Q: The target is a HEAT repeat domain-containing protein from the Terrabacteria group: MDNKRWYDKEPTLSLAVSLIKNSKDDVQKKCAEFIKLKAQDFGIVLNSHLFGAFDYVLHRWYDNNEELSEAFLYLKEADDETRKQIAIEIIAFLEKAETV

The starting antibody Fv, numbered sequentially along each chain, is: VH: DVQLQESGPSLVKPSQTLSLTCSVTGDSVGRYFWSWIRKFPGNRLEYMGYVSTSGVVLYNPSLKSRISITRDTSKNQYYLDLNSVTTEDTATYYCANGSLDYWGQGTLVTVSA VL: DIVLTQSPATLSVTPGNSVSLSCRASQSIISSLHWYQQKSHESPRLLIKYSSKRQSGIPSRFRGRGRGTRFRLSINSVETEDFGMYFCQQSIEEFYTFGGGTKLEIK

Predicted complex (target, then binder):
Amino acid sequence: MDNKRWYDKEPTLSLAVSLIKNSKDDVQKKCAEFIKLKAQDFGIVLNSHLFGAFDYVLHRWYDNNEELSEAFLYLKEADDETRKQIAIEIIAFLEKAETV
Amino acid sequence: DVQLQESGPSLVKPSQTLSLTCSVTGDSVGRYFWSWIRKFPGNRLEYMGYVSTSGVVLYNPSLKSRISITRDTSKNQYYLDLNSVTTEDTATYYCANGSLDYWGQGTLVTVSA
Amino acid sequence: DIVLTQSPATLSVTPGNSVSLSCRASQSIISSLHWYQQKSHESPRLLIKYSSKRQSGIPSRFRGRGRGTRFRLSINSVETEDFGMYFCQQSIEEFYTFGGGTKLEIK
């Protein structure tokens, strides 16, 4: 294993997550909804019994944000190309949120 | 598979509220994003907005002061309310899922005095 | 708003010939462009997602390409069932917009 965080491996994803982390709470929640919309578009499905186990362990900066934690599970389940496409769209979403 | 069916009045008078229901079968309305789209005479499509899995809404900015999208998970339905309609709101209204790959059959709503 | 401009507004074609439909975005949408077909008295039908990903059950004569601001839908050897309206739609933002459509009609 060797990346410390699941999003550090790919530069576009790493940027997207950094931008989300530095956004206001209401923007983070809207972005979480956007991520789930894009996951639905790609047909990403979660393993429901592991979802609860991950939410129990609080080791990450987003663990107490239910909306982001769920959205990030969708990103973790995606293949590499899908994750990059969603990351591109996250960055575009956040740029629009900054100008509004 | 998911199926969607619009219902509501076909004729609404100016200044009234246009109210439509989308009935969803084949899956829970709470599990997915759900959208409303309309098609004007002349074949122009307009995205009206969505309701999310957590009940969060997005509205088309041009409609934001007049539009409401809500859902009732116990009835497996979601709804469109469009206030203060004019004849320019005459269109075929569609419900669809969030990724727009499942559409209802559409319902024509005419706004006329 | 991201404006999608489709051209031409109408394409007349004899069955068996090939056509190409254009969709141009007012700003880059990368590859977040989707194509729909709508026949008379039917709902829109998704043909192509993300510029080039043909959906299940869509004939291989339908092909999409493009990235950035310029996108095309090609139909090789048009069949009589292909006549109708074609729309492009962008999803780079959560506020989706559609193109004005291209009508494909028999010549």
């Amino acid at each position: 294993m060797d990346n410390k965080r699941w999003y550090d491996k790919e530069p576009t994803l790493s940027l997207a997550v950094s931008l989300i982390k530095n956004s206001k709470d209401d923007v983070q929640k809207k972005c979480a909804e956007f991520i789930k919309l894009k996951a639905q578009d790609f047909g990403i499905v979660l393993n429901s019994h592991l979802f609860g186990a991950f939410d129990y362990v609080l080791h990450r900066w987003y663990d107490n944000n239910e909306e982001l934690s769920e959205a990030f599970l969708y990103l973790k389940e995606a293949d590499d190309e899908t994750r990059k496409q969603i990351a591109i769209e996250i960055i575009a979403f956040l740029e629009k949120a900054e100008t509004v | 598979d998911v199926q969607l069916q619009e219902s509501g009045p076909s004729l609404v008078k100016p200044s009234q509220t246009l109210s439509l229901t989308c009935s969803v079968t084949g899956d829970s309305v709470g599990r997915y994003f759900w959208s409303w789209i309309r098609k004007f005479p002349g074949n122009r499509l307009e995205y009206m907005g969505y309701v999310s899995t957590s009940g969060v809404v997005l509205y088309n900015p041009s409609l934001k002061s007049r539009i409401s999208i809500t859902r009732d998970t116990s009835k497996n339905q979601y709804y469109l309310d469009l206030n203060s309609v004019t004849t320019e709101d005459t269109a075929t209204y569609y419900c669809a899922n969030g990724s727009l790959d499942y559409w209802g059959q559409g319902t024509l709503v005419t706004v006329s005095a | 708003d991201i404006v999608l401009t489709q051209s031409p507004a109408t394409l007349s074609v004899t069955p068996g010939n090939s056509v190409s439909l254009s969709c141009r975005a007012s700003q880059s949408i990368i590859s977040s462009l989707h194509w729909y077909q709508q026949k008379s008295h039917e709902s829109p039908r998704l043909l192509i997602k993300y510029s080039s990903k043909r959906q299940s059950g869509i004939p291989s004569r339908f092909r999409g390409r493009g990235r950035g601001t310029r996108f095309r839908l090609s139909i090789n050897s048009v069949e009589t069932e292909d006549f109708g309206m074609y729309f492009c739609q962008q999803s780079i933002e959560e506020f989706y917009t559609f193109g004005g459509g291209t009508k494909l009609e028999i010549k």

A: Every structure here, like every gain, loss or unchanged result, is computed rather than measured.

Q: What happens with VH S99G and VL S32T/Y50D?

A: The mutant ranks far lower than the start, with no reliable pose. Originally, VL Tyr50 in CDR-L2 hydrogen-bonds to target Asp41 and lies against Phe42, Gln85 and Glu89. VH Ser99 also meets that Asp41, and VL Ser32 bonds to that Glu89. An aspartate amid these acids may be repelled, though no substitution is isolated.

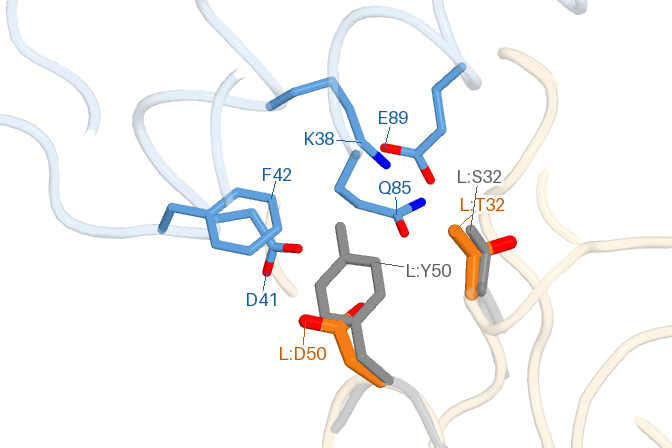
VL S32T/Y50D on the earlier pose near target Asp41 and Glu89, with old side chains gray, new ones orange and target residues blue. Here and below, any dashes link polar atoms that lie close in one sampled model; the text counts only contacts that most of the models share.

Q: What about VL Y50D with VH F33S?

A: This is predicted to be severely damaging, and the binding mode is unresolved. Besides repeating the aspartate, it removes a CDR-H1 ring that rests on target Glu33, Lys36 and Leu37. Serine is probably too small to cover that helical surface.

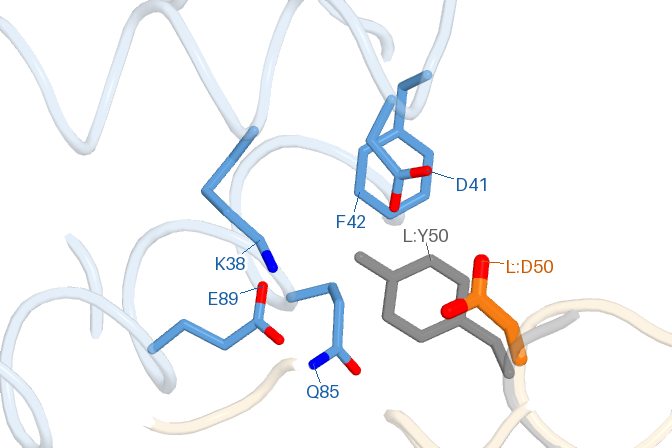
VL Y50D overlaid on the earlier pose, beside target Asp41, Phe42 and Glu89.

Q: And VH F33N/S54Y with VL Y50M?

A: It ranks far lower and cannot be placed with confidence. The same two aromatic rings go, along with the CDR-H2 serine that hydrogen-bonds to target Glu33. No charge is added, so lost packing or crowding may be responsible.

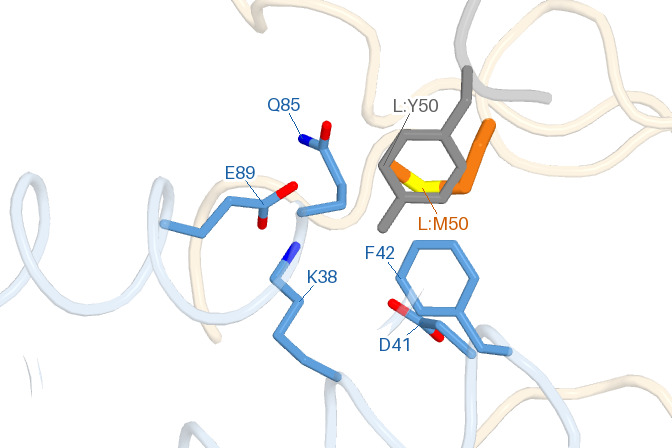
VL Y50M near target Asp41, Phe42 and Gln85.

Q: How does VH Y32R with VL E93D/F95L fare?

A: It is predicted to be tolerated, ranking about level, so the start remains the running best. In CDR-L3, VL Asp93 forms a salt bridge with target Lys96, which the glutamate only grazes. Perhaps offsetting this, VH Arg32 loses most of the tyrosine's contact with target Gln40, and VL Ile92 leaves target Glu89. VL position 95 makes no lasting contact either way.

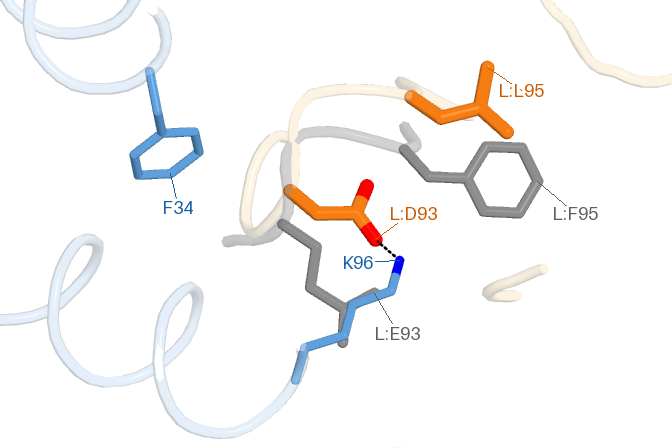
VL E93D/F95L with target Phe34 and Lys96.

Q: What does VL S32Q/I92G/E93S do?

A: It is predicted to diminish binding sharply, leaving no dependable pose. Glycine removes the VL Ile92 side chain that sits against target Glu89 and Ala92, while glutamine may be too long to replace the serine's bond to that Glu89. VL Glu93 has little contact to lose.

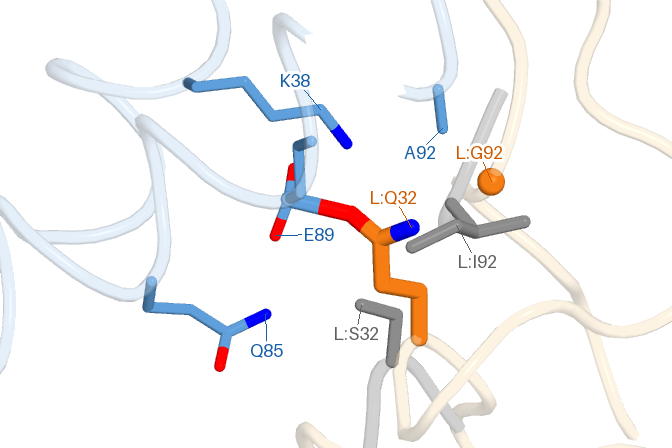
VL S32Q/I92G near target Glu89 and Ala92.

Q: What about VH S54D/S99M with VL Y50R?

A: This ranks far lower, and its contacts are uncertain. Arginine might seem suited to the acids around VL Tyr50, but it sacrifices the ring. Meanwhile, VH Asp54 puts a negative charge where serine bonds to target Glu33, and VH Met99 adds bulk near target Asp41.

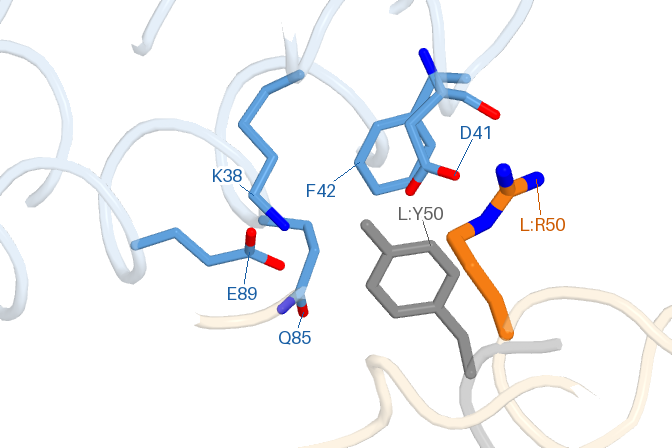
VL Y50R among target Lys38, Asp41 and Glu89.

Q: And VH F33A with VL S32R/E94Y?

A: The combination is predicted to be highly damaging, with no credible pose. Three contacts are disturbed together: VH Phe33 against the target helix, VL Ser32 with target Glu89, and VL Glu94 against target Phe34. Their contributions cannot be separated.

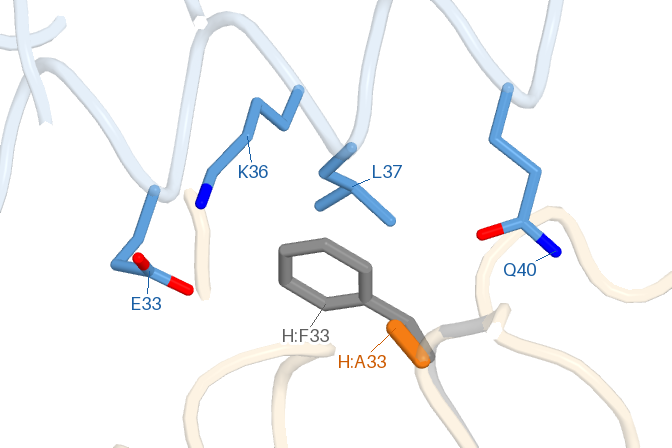
VH F33A on the earlier pose, with target Glu33, Lys36, Leu37 and Gln40.

Q: How about VH G98N/S99R with VL Y50K?

A: It ranks about the same and is not carried forward. VL Lys50 forms a salt bridge with target Asp41 and still meets Phe42. VH Arg99 bonds to the backbone of that Asp41, while VH Asn98 only brushes target Leu37. Other contacts appear, but those from VH Tyr32, VL Ile30 and VL Ser32 disappear. The VL tyrosine is thus replaceable here, perhaps because the new bonds compensate.

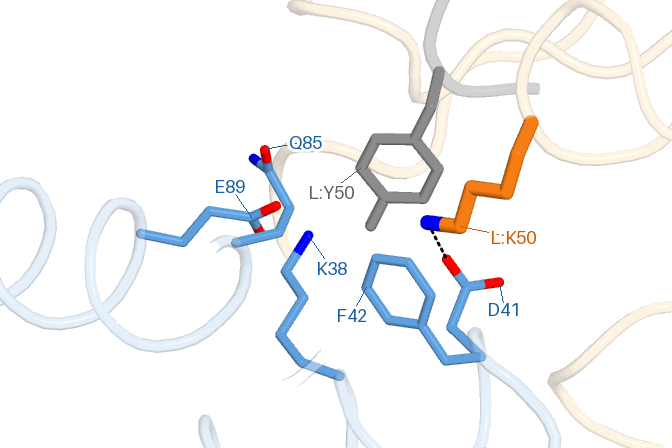
VL Y50K beside target Asp41 and Phe42.

Q: What comes of VH G98A/S99G with VL I30H?

A: This is predicted to boost binding and becomes the running best. VL His30 in CDR-L1 rests on target Ile88, as the isoleucine does, and both new CDR-H3 residues hardly reach the target. The gains lie elsewhere: the VH Arg31 backbone bonds to target Gln40, and VH Tyr50 meets target Leu37. The loops may be settling differently, but no single substitution earns the credit.

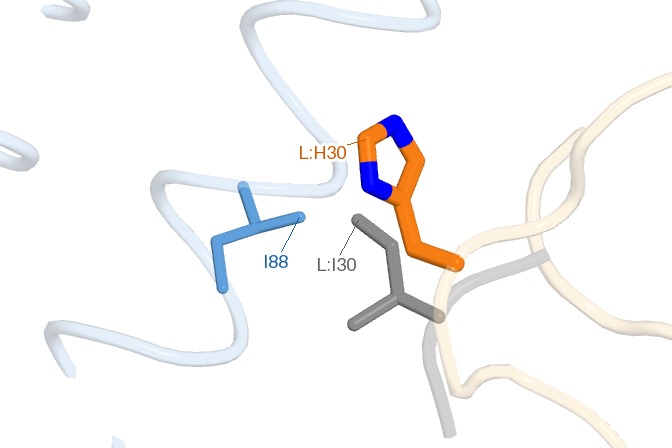
VL I30H with target Ile88.

Q: From there, what about VH R31K/Y32L with VL K49H?

A: The mutant ranks far lower, without a trustworthy pose. VL Lys49, a framework residue, makes both a salt bridge to target Asp41 and a hydrogen bond to its backbone. Shorter, mostly neutral histidine probably cannot do both. The VH Tyr32 ring against target Gln40 and Val45 also goes, whereas VH position 31 bonds through its backbone and may matter less.

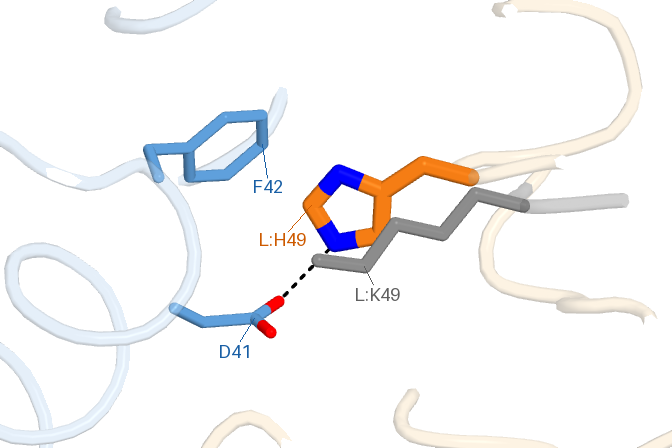
VL K49H near target Asp41 and Phe42.

Q: And VH Y32K/D101K with VL E93D?

A: These are predicted to be advantageous, and all three join the running best. VH Lys32 keeps contact with target Gln40 but not Val45, and VH position 101 has no stable contact before or after. VL Asp93 retains a salt bridge to target Lys96 that the glutamate by now also makes. VL Glu94 gains target Phe93, while VL Ser91 loses a bond to target Lys38. These contacts do not clearly explain the improvement.

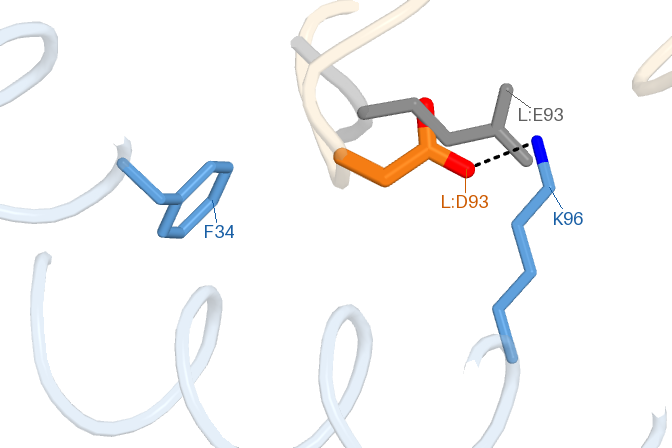
VL E93D with target Phe34 and Lys96.

Q: What does VL S32Y/Y50R/Y96D do?

A: Predicted binding diminishes greatly, and no pose is convincing. All three original residues supply hydrogen bonds: VL Ser32 to target Gln85 and Glu89, VL Tyr50 to that same Glu89, and VL Tyr96 to target Lys38. Changing their sizes and charges together probably disrupts this network.

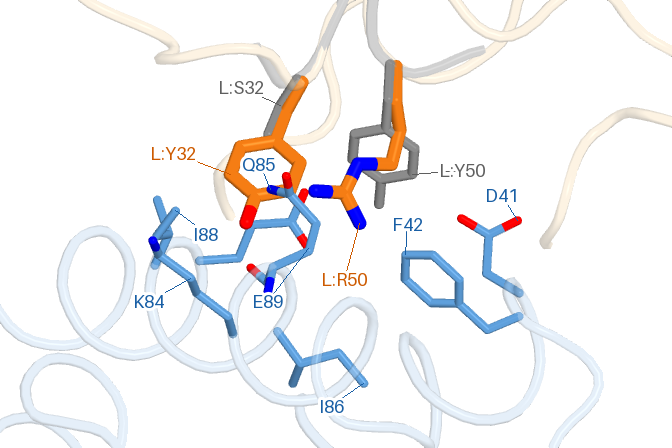
VL S32Y/Y50R on the earlier pose, near target Phe42, Gln85 and Glu89.

Q: How does VH V56S with VL E94P fare?

A: It ranks higher and becomes the running best. VH Ser56 replaces valine's packing against target Glu33 with a hydrogen bond, plausibly a better match for a carboxylate. VH Tyr50 shifts from target Leu37 to bond there too, although VH Ser54 and VH Arg31 lose their bonds. VL Pro94 keeps the contacts with target Phe34 and Phe93 and may suit those rings better than a charged side chain.

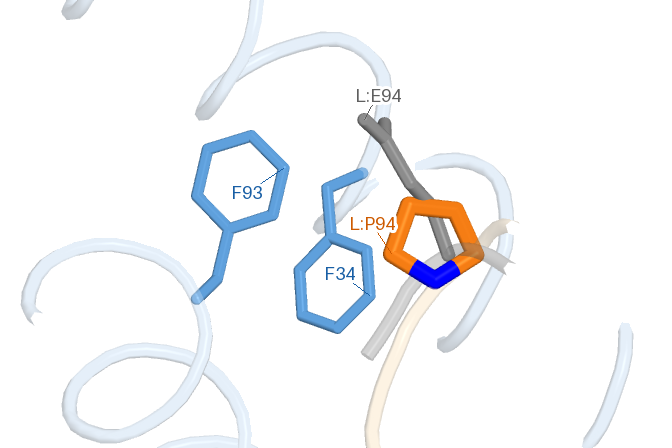
VL E94P beside target Phe34 and Phe93.

Q: What about VH G30A with VL S31T/R54L?

A: It is predicted to be neutral and is not kept. VL Thr31 turns a glancing contact with target Gln85 into a hydrogen bond, but VL Ile92 loses target Glu89. The other two positions have no consistent contact. An extra hydrogen bond need not raise the ranking.

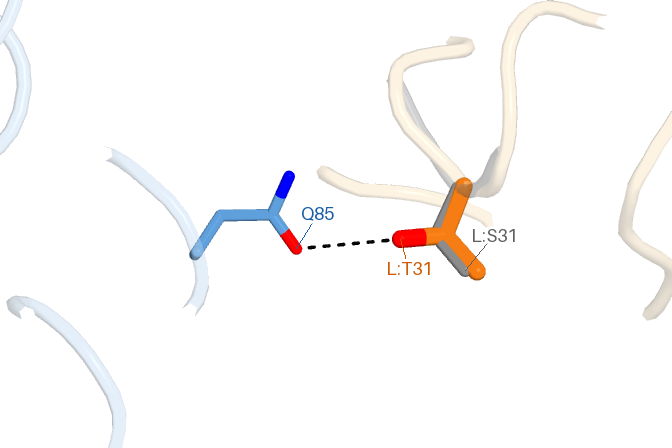
VL S31T with target Gln85.

Q: And VH F33P/S54Y with VL Y50W?

A: This ranks far lower, with its placement unresolved. Proline removes both the VH Phe33 ring and its backbone amide hydrogen, possibly breaking the bond to target Gln40. Tryptophan lacks the tyrosine hydroxyl for bonding to target Glu89, and VH Tyr54 adds bulk where serine only skims target Glu33.

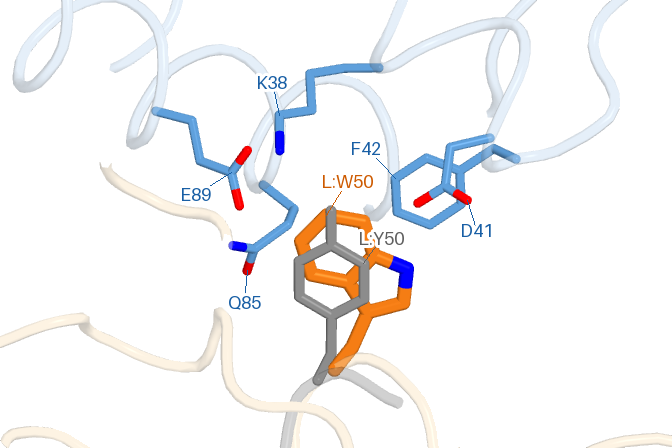
VL Y50W near target Phe42, Gln85 and Glu89.

Q: Which design is best overall?

A: The one carrying VH Y32K/V56S/G98A/S99G/D101K and VL I30H/E93D/E94P. It ranks far higher than the start, with moderate confidence in its predicted interface. Its sequence is: VH: DVQLQESGPSLVKPSQTLSLTCSVTGDSVGRKFWSWIRKFPGNRLEYMGYVSTSGSVLYNPSLKSRISITRDTSKNQYYLDLNSVTTEDTATYYCANAGLKYWGQGTLVTVSA VL: DIVLTQSPATLSVTPGNSVSLSCRASQSIHSSLHWYQQKSHESPRLLIKYSSKRQSGIPSRFRGRGRGTRFRLSINSVETEDFGMYFCQQSIDPFYTFGGGTKLEIK

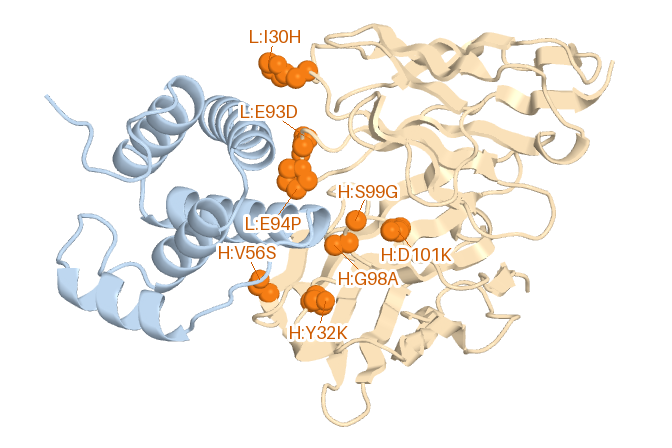
The final complex, with the target pale blue, the binder pale orange and substituted side chains as orange spheres.

Q: What does this target want from a binder?

A: The predictions favor aromatic packing against its helices, with VH Phe33 over target Lys36 and Leu37, and VL Tyr50 against target Phe42 and Gln85. Hydroxyls serve its acids: VH Tyr50 and Ser56 for target Glu33, and VL Ser32 and Tyr50 for target Glu89. VL Ser91 bonds to target Lys38, while complementary charges pair VL Asp93 with target Lys96 and VL Lys53 with target Glu81.

They also favor small residues at VH 98 and 99, a side chain at VL 30 that covers target Ile88, and nonpolar ones at VL 92 and 94 against target Ala92, Phe34 and Phe93.

They argue against placing acids beside the target's acids or replacing several contact residues together. Every mutant that changes VH Phe33, VL Ser32 or VL Lys49 ranks far lower, though always with other substitutions present. Among the replacements for VL Tyr50, only lysine, accompanied by VH G98N/S99R, is predicted to be tolerated.